# Reading a nanobody interface on a blue copper protein

A loop tyrosine, with a histidine as its next neighbor, marks this site on a blue (type 1) copper domain-containing protein from Alphaproteobacteria. Nearby lie methionines, an isoleucine, a serine and a glutamate, mixing greasy surface with polar groups. The binder is a nanobody, and both chains are numbered sequentially rather than by an antibody scheme.

Target sequence: MFLDRRTVTAMLVGLGFSGRAAWAQGKTVDVSMAQSPKMRFVPETVTVKAGDTVKWTNPHNISHTVTFDPSKAATAANAALPAGVEPFDSGAVEEEGTFSHTFTVKGTYKYVCAYHEAMGMVGTVIVT

Starting nanobody: EVQLVESGGGLVQAGGSLRLSCVASGIIDDIKELAWYRQPPGNERDWVATIFDTLTFYADSVKGRFTVSRDNAKNTLYLQMNSLEPEDTATYYCWDPRGNIWGQGTLVTVSS

In silico complex, binder last:
Amino acid sequence: MFLDRRTVTAMLVGLGFSGRAAWAQGKTVDVSMAQSPKMRFVPETVTVKAGDTVKWTNPHNISHTVTFDPSKAATAANAALPAGVEPFDSGAVEEEGTFSHTFTVKGTYKYVCAYHEAMGMVGTVIVT
Amino acid sequence: EVQLVESGGGLVQAGGSLRLSCVASGIIDDIKELAWYRQPPGNERDWVATIFDTLTFYADSVKGRFTVSRDNAKNTLYLQMNSLEPEDTATYYCWDPRGNIWGQGTLVTVSS
């Protein structure tokens, strides 16, 4: 029940919100795109709960992608997704750019930088 | 549209050297990164080296023997290959990752 229903008198309101937080808000977990000593995701593996968000940040002038798409990976297993998950891709993430994704389906998600996969720029998100 | 053209391949004896060139032409503004790949006969393409501005990266198999460099005034990527081995025999390709553009390749054959 919403109090902006303004016409709603306080007579019933104390109950509409009791015991209910606003939706349990997922955490945001940060991953950085590093270039030294090699191009990589830091951390390479993160573990999150369903409903959490992962935010990738590129602090450097080398463009990267966050590619959860086996068809765009040189090695499809490096971008393998849980059954039933549709592929997705950040596109180019430029200097100071970010990409965020909220994970709702449990499983192990592997991803690559499409530009630098062969150099070992790969990552994993484990959703529990 | 960007085009990449490799040259400098040929037949060389083991222990020898070759220098490959990759010339970028067309609309080439802001090509910051270029890479060398190679495809041995009957095999998949393997990464060899990458240059971004002045940063260079090498596959373990070529590190210390190959040097990648770039002449921005000529829009040309080079691969200096020293101490060549028969296992270096391949078609060598230049790649622009951002544009996903490949050259047509240049064949290097290293005889024993």

All structures here are models, and every verdict on binding is computed from them rather than measured.

Initially, the binder's Glu33, in CDR1, hydrogen-bonds to target His116. Framework residues Tyr37 and Trp47 rest against target Ala118, with Trp47 also reaching Met119. In CDR2, Phe52 covers target Asn61 and Ile62, and Phe57 covers Met39 and Met119. In CDR3, Trp95, Pro97 and Arg98 surround target Tyr115, while Arg98 also hydrogen-bonds to Ser63 and forms a salt bridge with Glu94.

Each design changes the binder and is compared with the template, the best sequence so far.

## Glutamate 33 to phenylalanine, phenylalanine 52 to serine, tryptophan 95 to alanine

This design is predicted to bind far worse, and no reliable pose emerges. Phenylalanine cannot keep the hydrogen bond to target His116, while serine and alanine offer much less surface than the rings they replace. Any of these losses could matter.

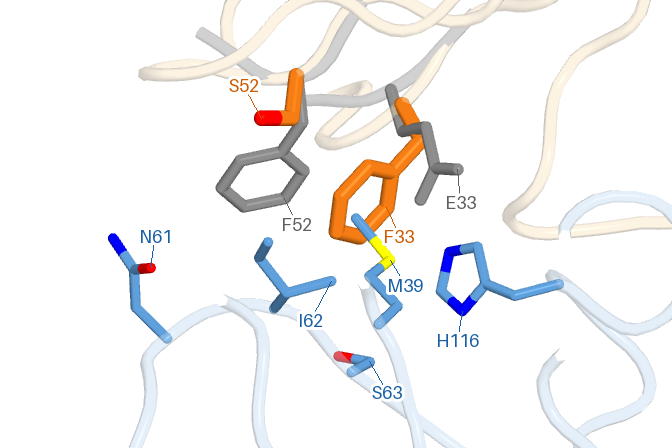
Binder Phe33 and Ser52 overlaid on the template pose near target Ile62 and His116, with old side chains gray, new ones orange and target residues blue. Only one of the repeated predictions is pictured each time, with dashes for its possible hydrogen bonds; some don't hold up in repeat predictions, and the text doesn't count them.

## Phenylalanine 52 to arginine, phenylalanine 57 to isoleucine

Predicted affinity is much lower, with the binder's placement uncertain. Arginine brings charge to a site beside target Ile62, and isoleucine lacks the broad face that spanned Met39 and Met119.

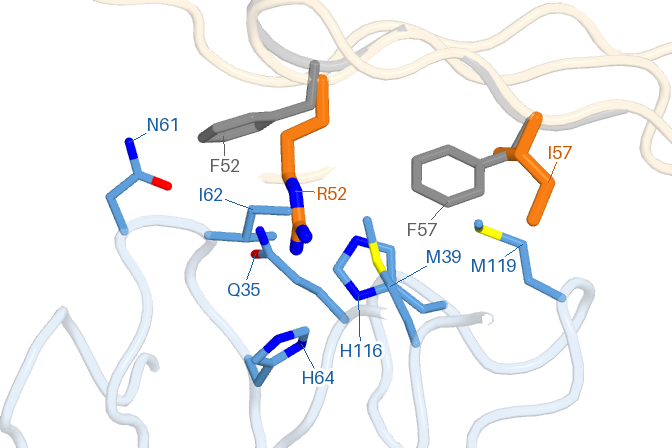
Binder Arg52 and Ile57 overlaid on the template pose near target Met39, Ile62 and Met119.

## Phenylalanine 57 to glycine, proline 97 to methionine

These changes are expected to hurt greatly, and the model finds no dependable arrangement. Glycine removes the side chain covering the target methionines, while losing proline may loosen CDR3 beside target Tyr115.

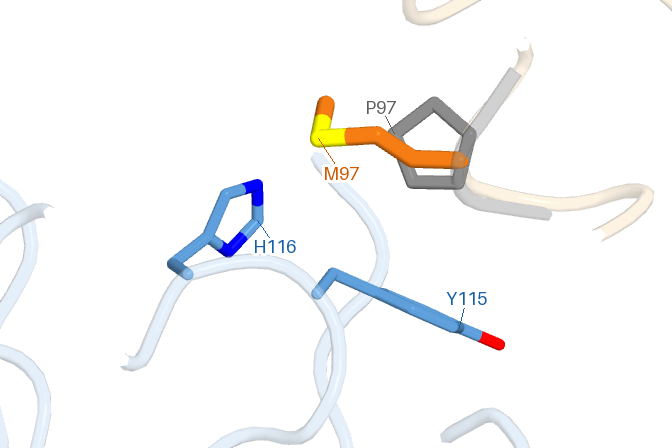
Binder Met97 overlaid on the template pose near target Tyr115 and His116.

## Threonine 50 to leucine, phenylalanine 57 to leucine

The pair is computed to be highly unfavorable, leaving the pose in doubt. Thr50, in CDR2, only grazes target Met119 in the template. Both leucines are hydrophobic, so greasiness alone seems insufficient for this patch.

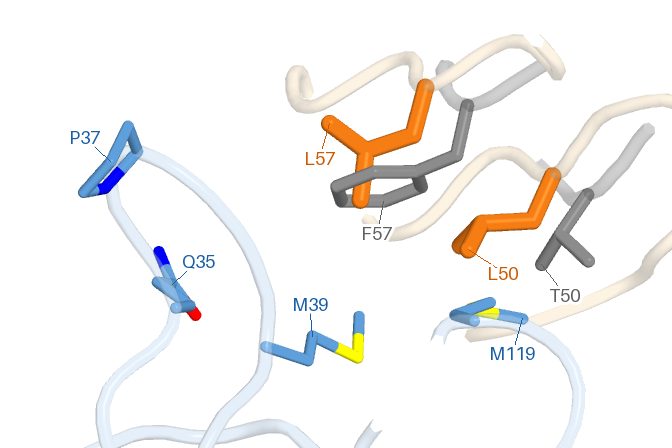
Binder Leu50 and Leu57 near target Met39 and Met119.

## Threonine 50 to isoleucine, phenylalanine 57 to aspartate, arginine 98 to glycine

Together these are predicted to diminish binding sharply, and no trustworthy complex results. Aspartate puts charge where a ring meets the target methionines, and glycine cannot reach Ser63 or Glu94.

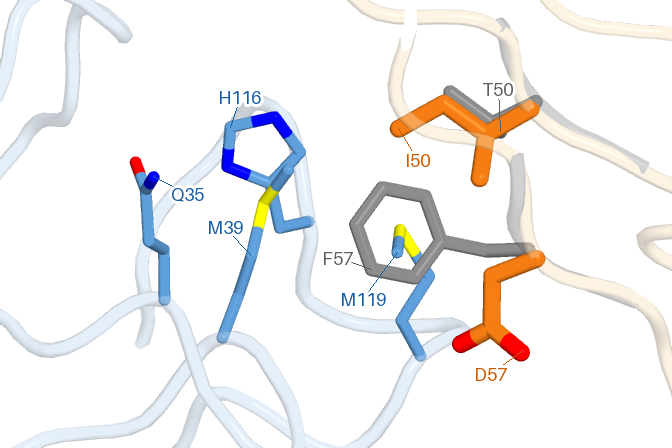
Binder Ile50 and Asp57 overlaid on the template pose near target Met39 and Met119.

## Glutamate 33 to aspartate, phenylalanine 52 to tyrosine, arginine 98 to glutamine

Predicted affinity is about the same, so the template stays. Asp33 still hydrogen-bonds to target His116, though it no longer packs there. Tyr52 keeps the old ring's contacts and adds a hydrogen bond to the Ser63 backbone. Gln98 retains Tyr115 but gives up Ser63 and the salt bridge. Gains and losses may cancel.

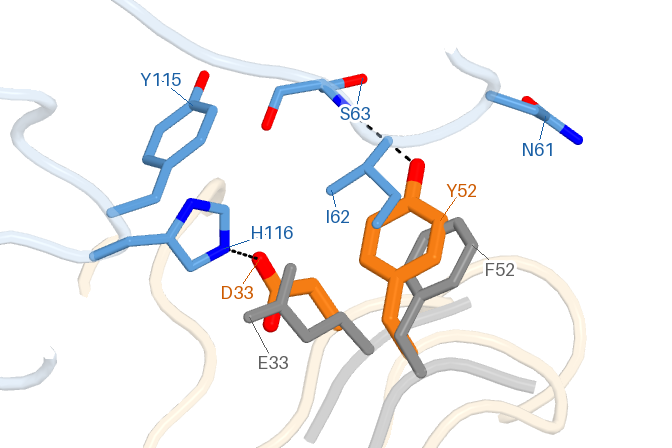
Binder Asp33 and Tyr52 near target Ile62, Ser63 and His116.

## Tryptophan 95 to leucine, arginine 98 to tyrosine

This design is predicted to bind better and becomes the template. Tyr98 lies against target Ser63 and Tyr115 without arginine's polar bonds, while Leu95 makes no lasting contact and Pro97 eases off Tyr115. Elsewhere, Thr50 settles against target Met119 and Phe57 reaches Lys38. The local losses do not explain the gain, which may reflect a shift in seating.

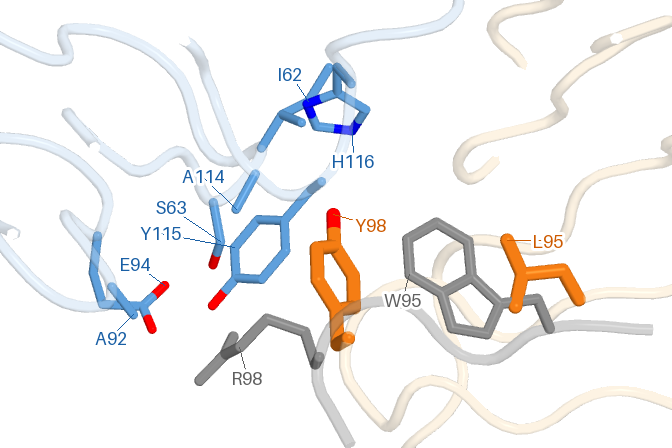
Binder Leu95 and Tyr98 near target Ser63, Glu94 and Tyr115.

## Phenylalanine 52 to leucine, phenylalanine 57 to leucine, tyrosine 98 to leucine

Predicted affinity is far lower. Leu52 keeps target Ile62 but trades Asn61 for Met39, Leu57 retains only Lys38, and Leu98 loses Ser63. The smaller, branched side chains apparently cover the site less well than rings do.

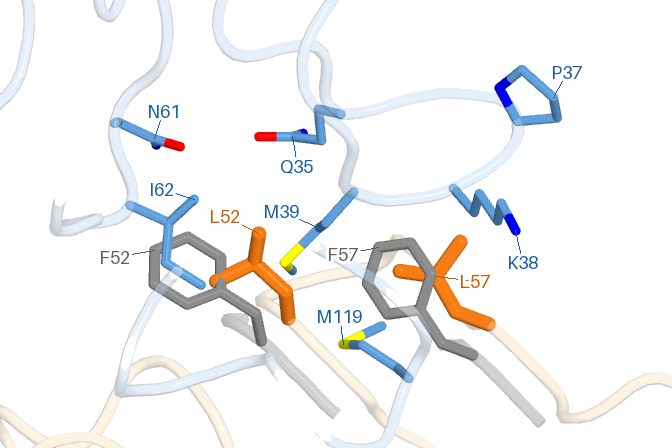
Binder Leu52 and Leu57 near target Lys38, Met39 and Ile62.

## Glutamate 33 to tyrosine, phenylalanine 57 to leucine

The combination is expected to hurt severely and yields no convincing pose. A bulky ring replaces the carboxylate bonded to target His116, and the methionines again lose their aromatic partner. The two effects cannot be separated.

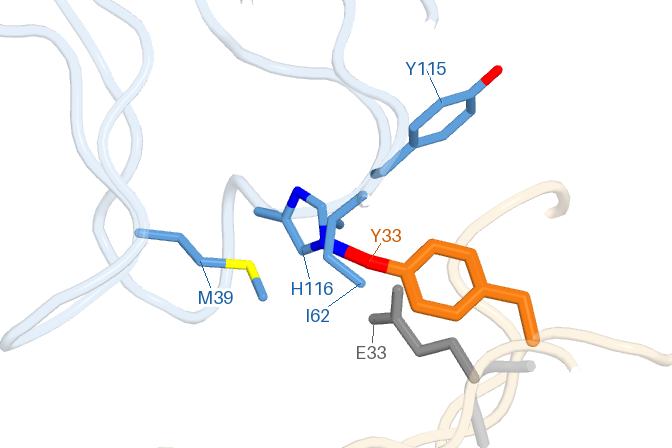
Binder Tyr33 near target Ile62, Tyr115 and His116.

## Phenylalanine 57 to methionine, tyrosine 98 to phenylalanine

This design is predicted to bind worse. Phe98 keeps its target contacts and adds His116, and binder Leu55 meets Gln35. However, Met57 lets go of target Met119, as does Thr50, and Trp47 leaves Ala118. Poorer packing on this helical patch is a plausible cause.

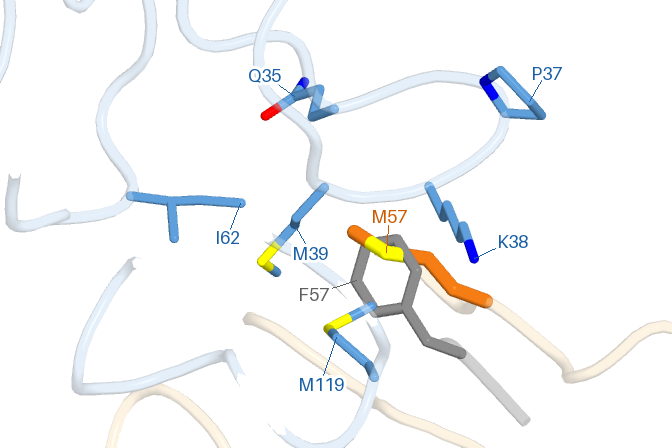
Binder Met57 near target Lys38, Met39 and Met119.

## Threonine 50 to tryptophan, phenylalanine 52 to tyrosine

These changes are computed to be strongly unfavorable, although contacts grow. Trp50 extends beyond target Met119 to Met39, Ile62 and His116, and Tyr52 adds a hydrogen bond to the Asn61 backbone. The contacts do not explain the result. Since Tyr52 is tolerated in an earlier design, crowding by Trp50 is one possibility.

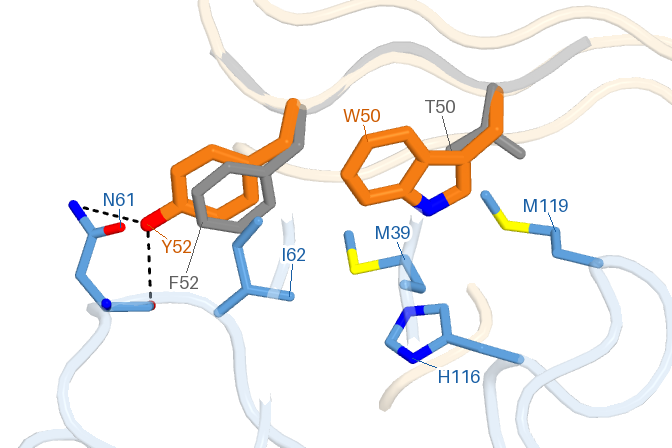
Binder Trp50 and Tyr52 near target Asn61, Ile62 and Met119.

## Phenylalanine 57 to leucine, proline 97 to tryptophan

Predicted affinity is much lower, and the docking is unresolved. Tryptophan may be too large where proline just brushes target Tyr115, but Leu57, shared with other poorly scoring designs, is equally suspect.

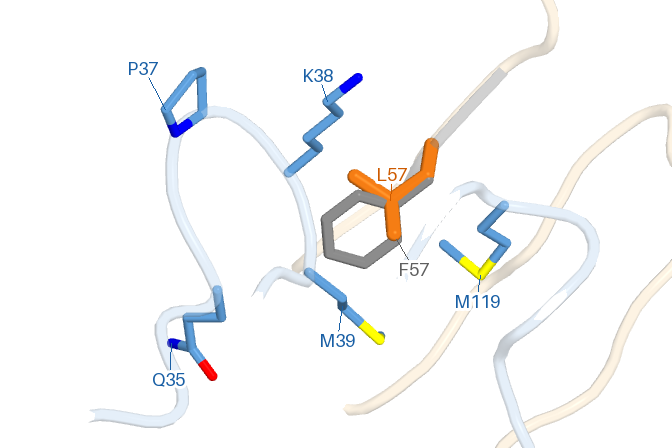
Binder Leu57 overlaid on the template pose near target Lys38, Met39 and Met119.

## Threonine 50 to glutamate, phenylalanine 52 to methionine

The pair is predicted to diminish binding greatly, with no credible pose. Glutamate would bring charge against target Met119, and flexible methionine replaces the rigid ring over Asn61 and Ile62.

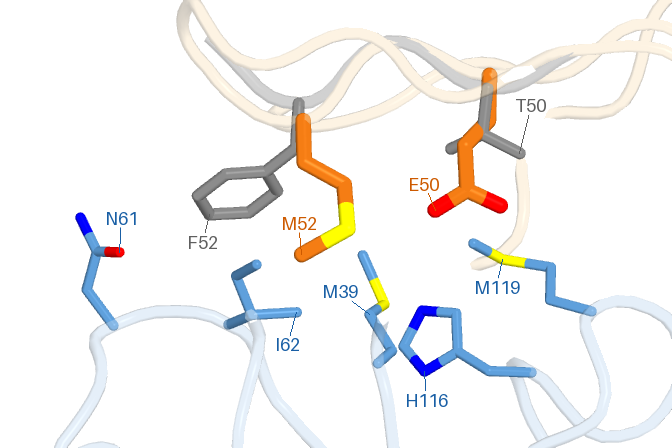
Binder Glu50 and Met52 overlaid on the template pose near target Ile62 and Met119.

## Proline 97 to valine, tyrosine 98 to arginine

These changes are predicted to boost binding, and both enter the template. Val97 packs against target Tyr115, which proline had scarcely reached. Arg98 regains the Glu94 salt bridge and hydrogen-bonds to Ser63 and Tyr115. Binder Phe57 also exchanges target Lys38 for Ile62. Compact packing and charge pairing probably complement each other, though neither is tested alone.

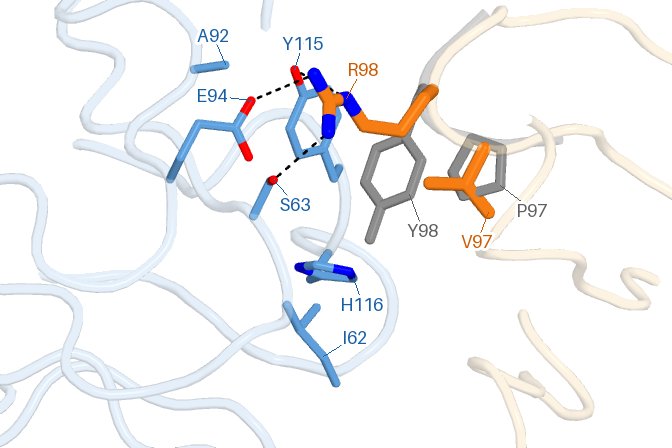
Binder Val97 and Arg98 near target Ser63, Glu94 and Tyr115.

## Glutamate 33 to glycine, phenylalanine 52 to tyrosine

This design is predicted to bind far worse and has no well-defined pose. Glycine can neither bond to nor cover target His116. Tyr52 is tolerated earlier alongside Asp33, which points tentatively to the missing carboxylate.

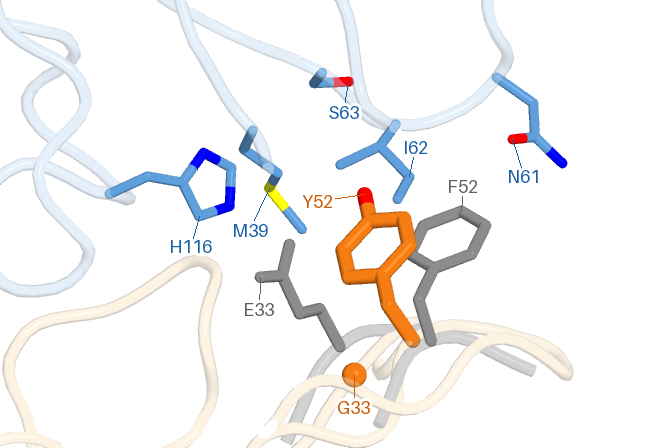
Binder Gly33 and Tyr52 overlaid on the template pose near target Ile62 and His116.

## Aspartate 29 to leucine, phenylalanine 57 to tryptophan, leucine 95 to tryptophan

Predicted affinity is higher, making this the new template. Trp57 keeps target Met39, Ile62 and Met119 and adds a hydrogen bond to the Gln35 backbone, which phenylalanine cannot offer. Binder Glu33 now also reaches Ile62. Trp95 only skims Ala114 and Tyr115, and position 29, in CDR1, has no persistent contact before or after. Trp57 is the likeliest contributor, but it is not isolated.

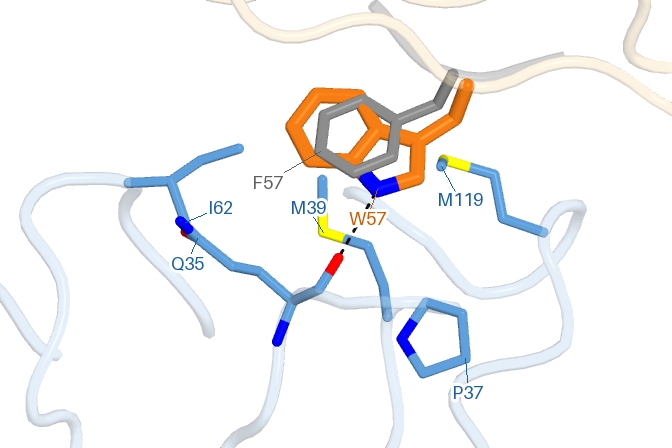
Binder Trp57 near target Gln35, Met39, Ile62 and Met119.

## Threonine 50 to aspartate, leucine 55 to glutamine

The changes are expected to hurt considerably. In CDR2, Gln55 turns a faint contact with target Gln35 into a hydrogen bond, but Glu33 loses Ile62. Asp50 still lies against Met119, and the cost of burying its charge may outweigh the new bond.

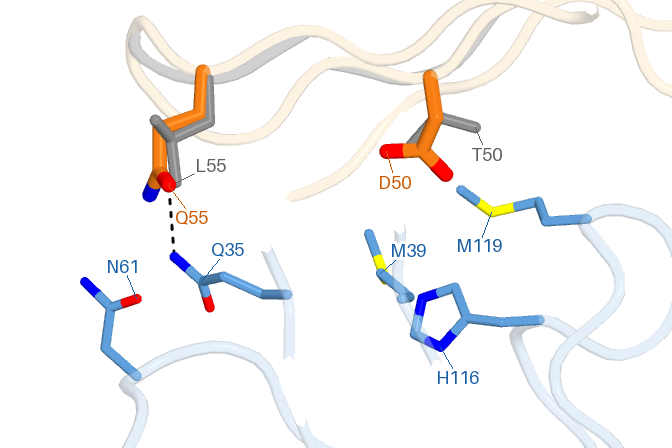
Binder Asp50 and Gln55 near target Gln35 and Met119.

## What the target favors

The best design is the template carrying Leu29, Trp57 and Val97, with positions 95 and 98 back at their starting residues. It is predicted to bind far better than the starting nanobody, with a confidently modeled interface.

Final nanobody: EVQLVESGGGLVQAGGSLRLSCVASGIILDIKELAWYRQPPGNERDWVATIFDTLTWYADSVKGRFTVSRDNAKNTLYLQMNSLEPEDTATYYCWDVRGNIWGQGTLVTVSS

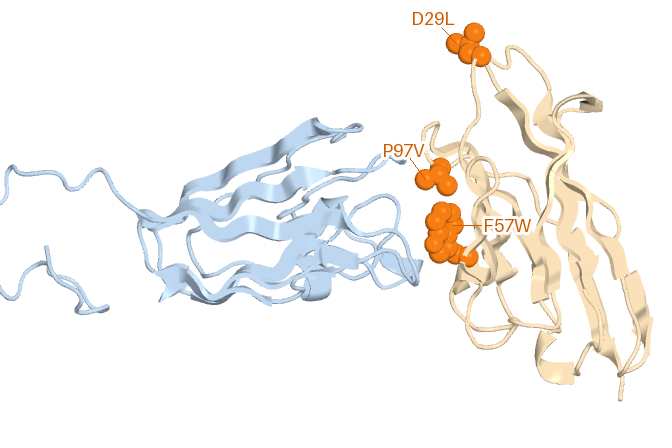
The final complex, with the target pale blue, the binder pale orange and side chains that differ from the start as orange spheres.

The predictions favor a large aromatic at binder position 57, ideally tryptophan, over target Met39, Ile62 and Met119, and another ring at 52 over Asn61 and Ile62. They favor a carboxylate at 33 for target His116, and small, uncharged threonine at 50 beside Met119. Framework Tyr37 and Trp47 cover the helical patch, though neither is varied. Around target Tyr115, compact Val97 pairs well with Arg98, which also reaches Ser63 and Glu94, although position 98 tolerates alternatives.

Designs that lose the ring at 52 or 57, remove the acid at 33, or put bulk or charge at 50 all fare worse in the predictions. Because changes always come in groups, these preferences are inferences, and extra contacts alone do not ensure higher predicted affinity.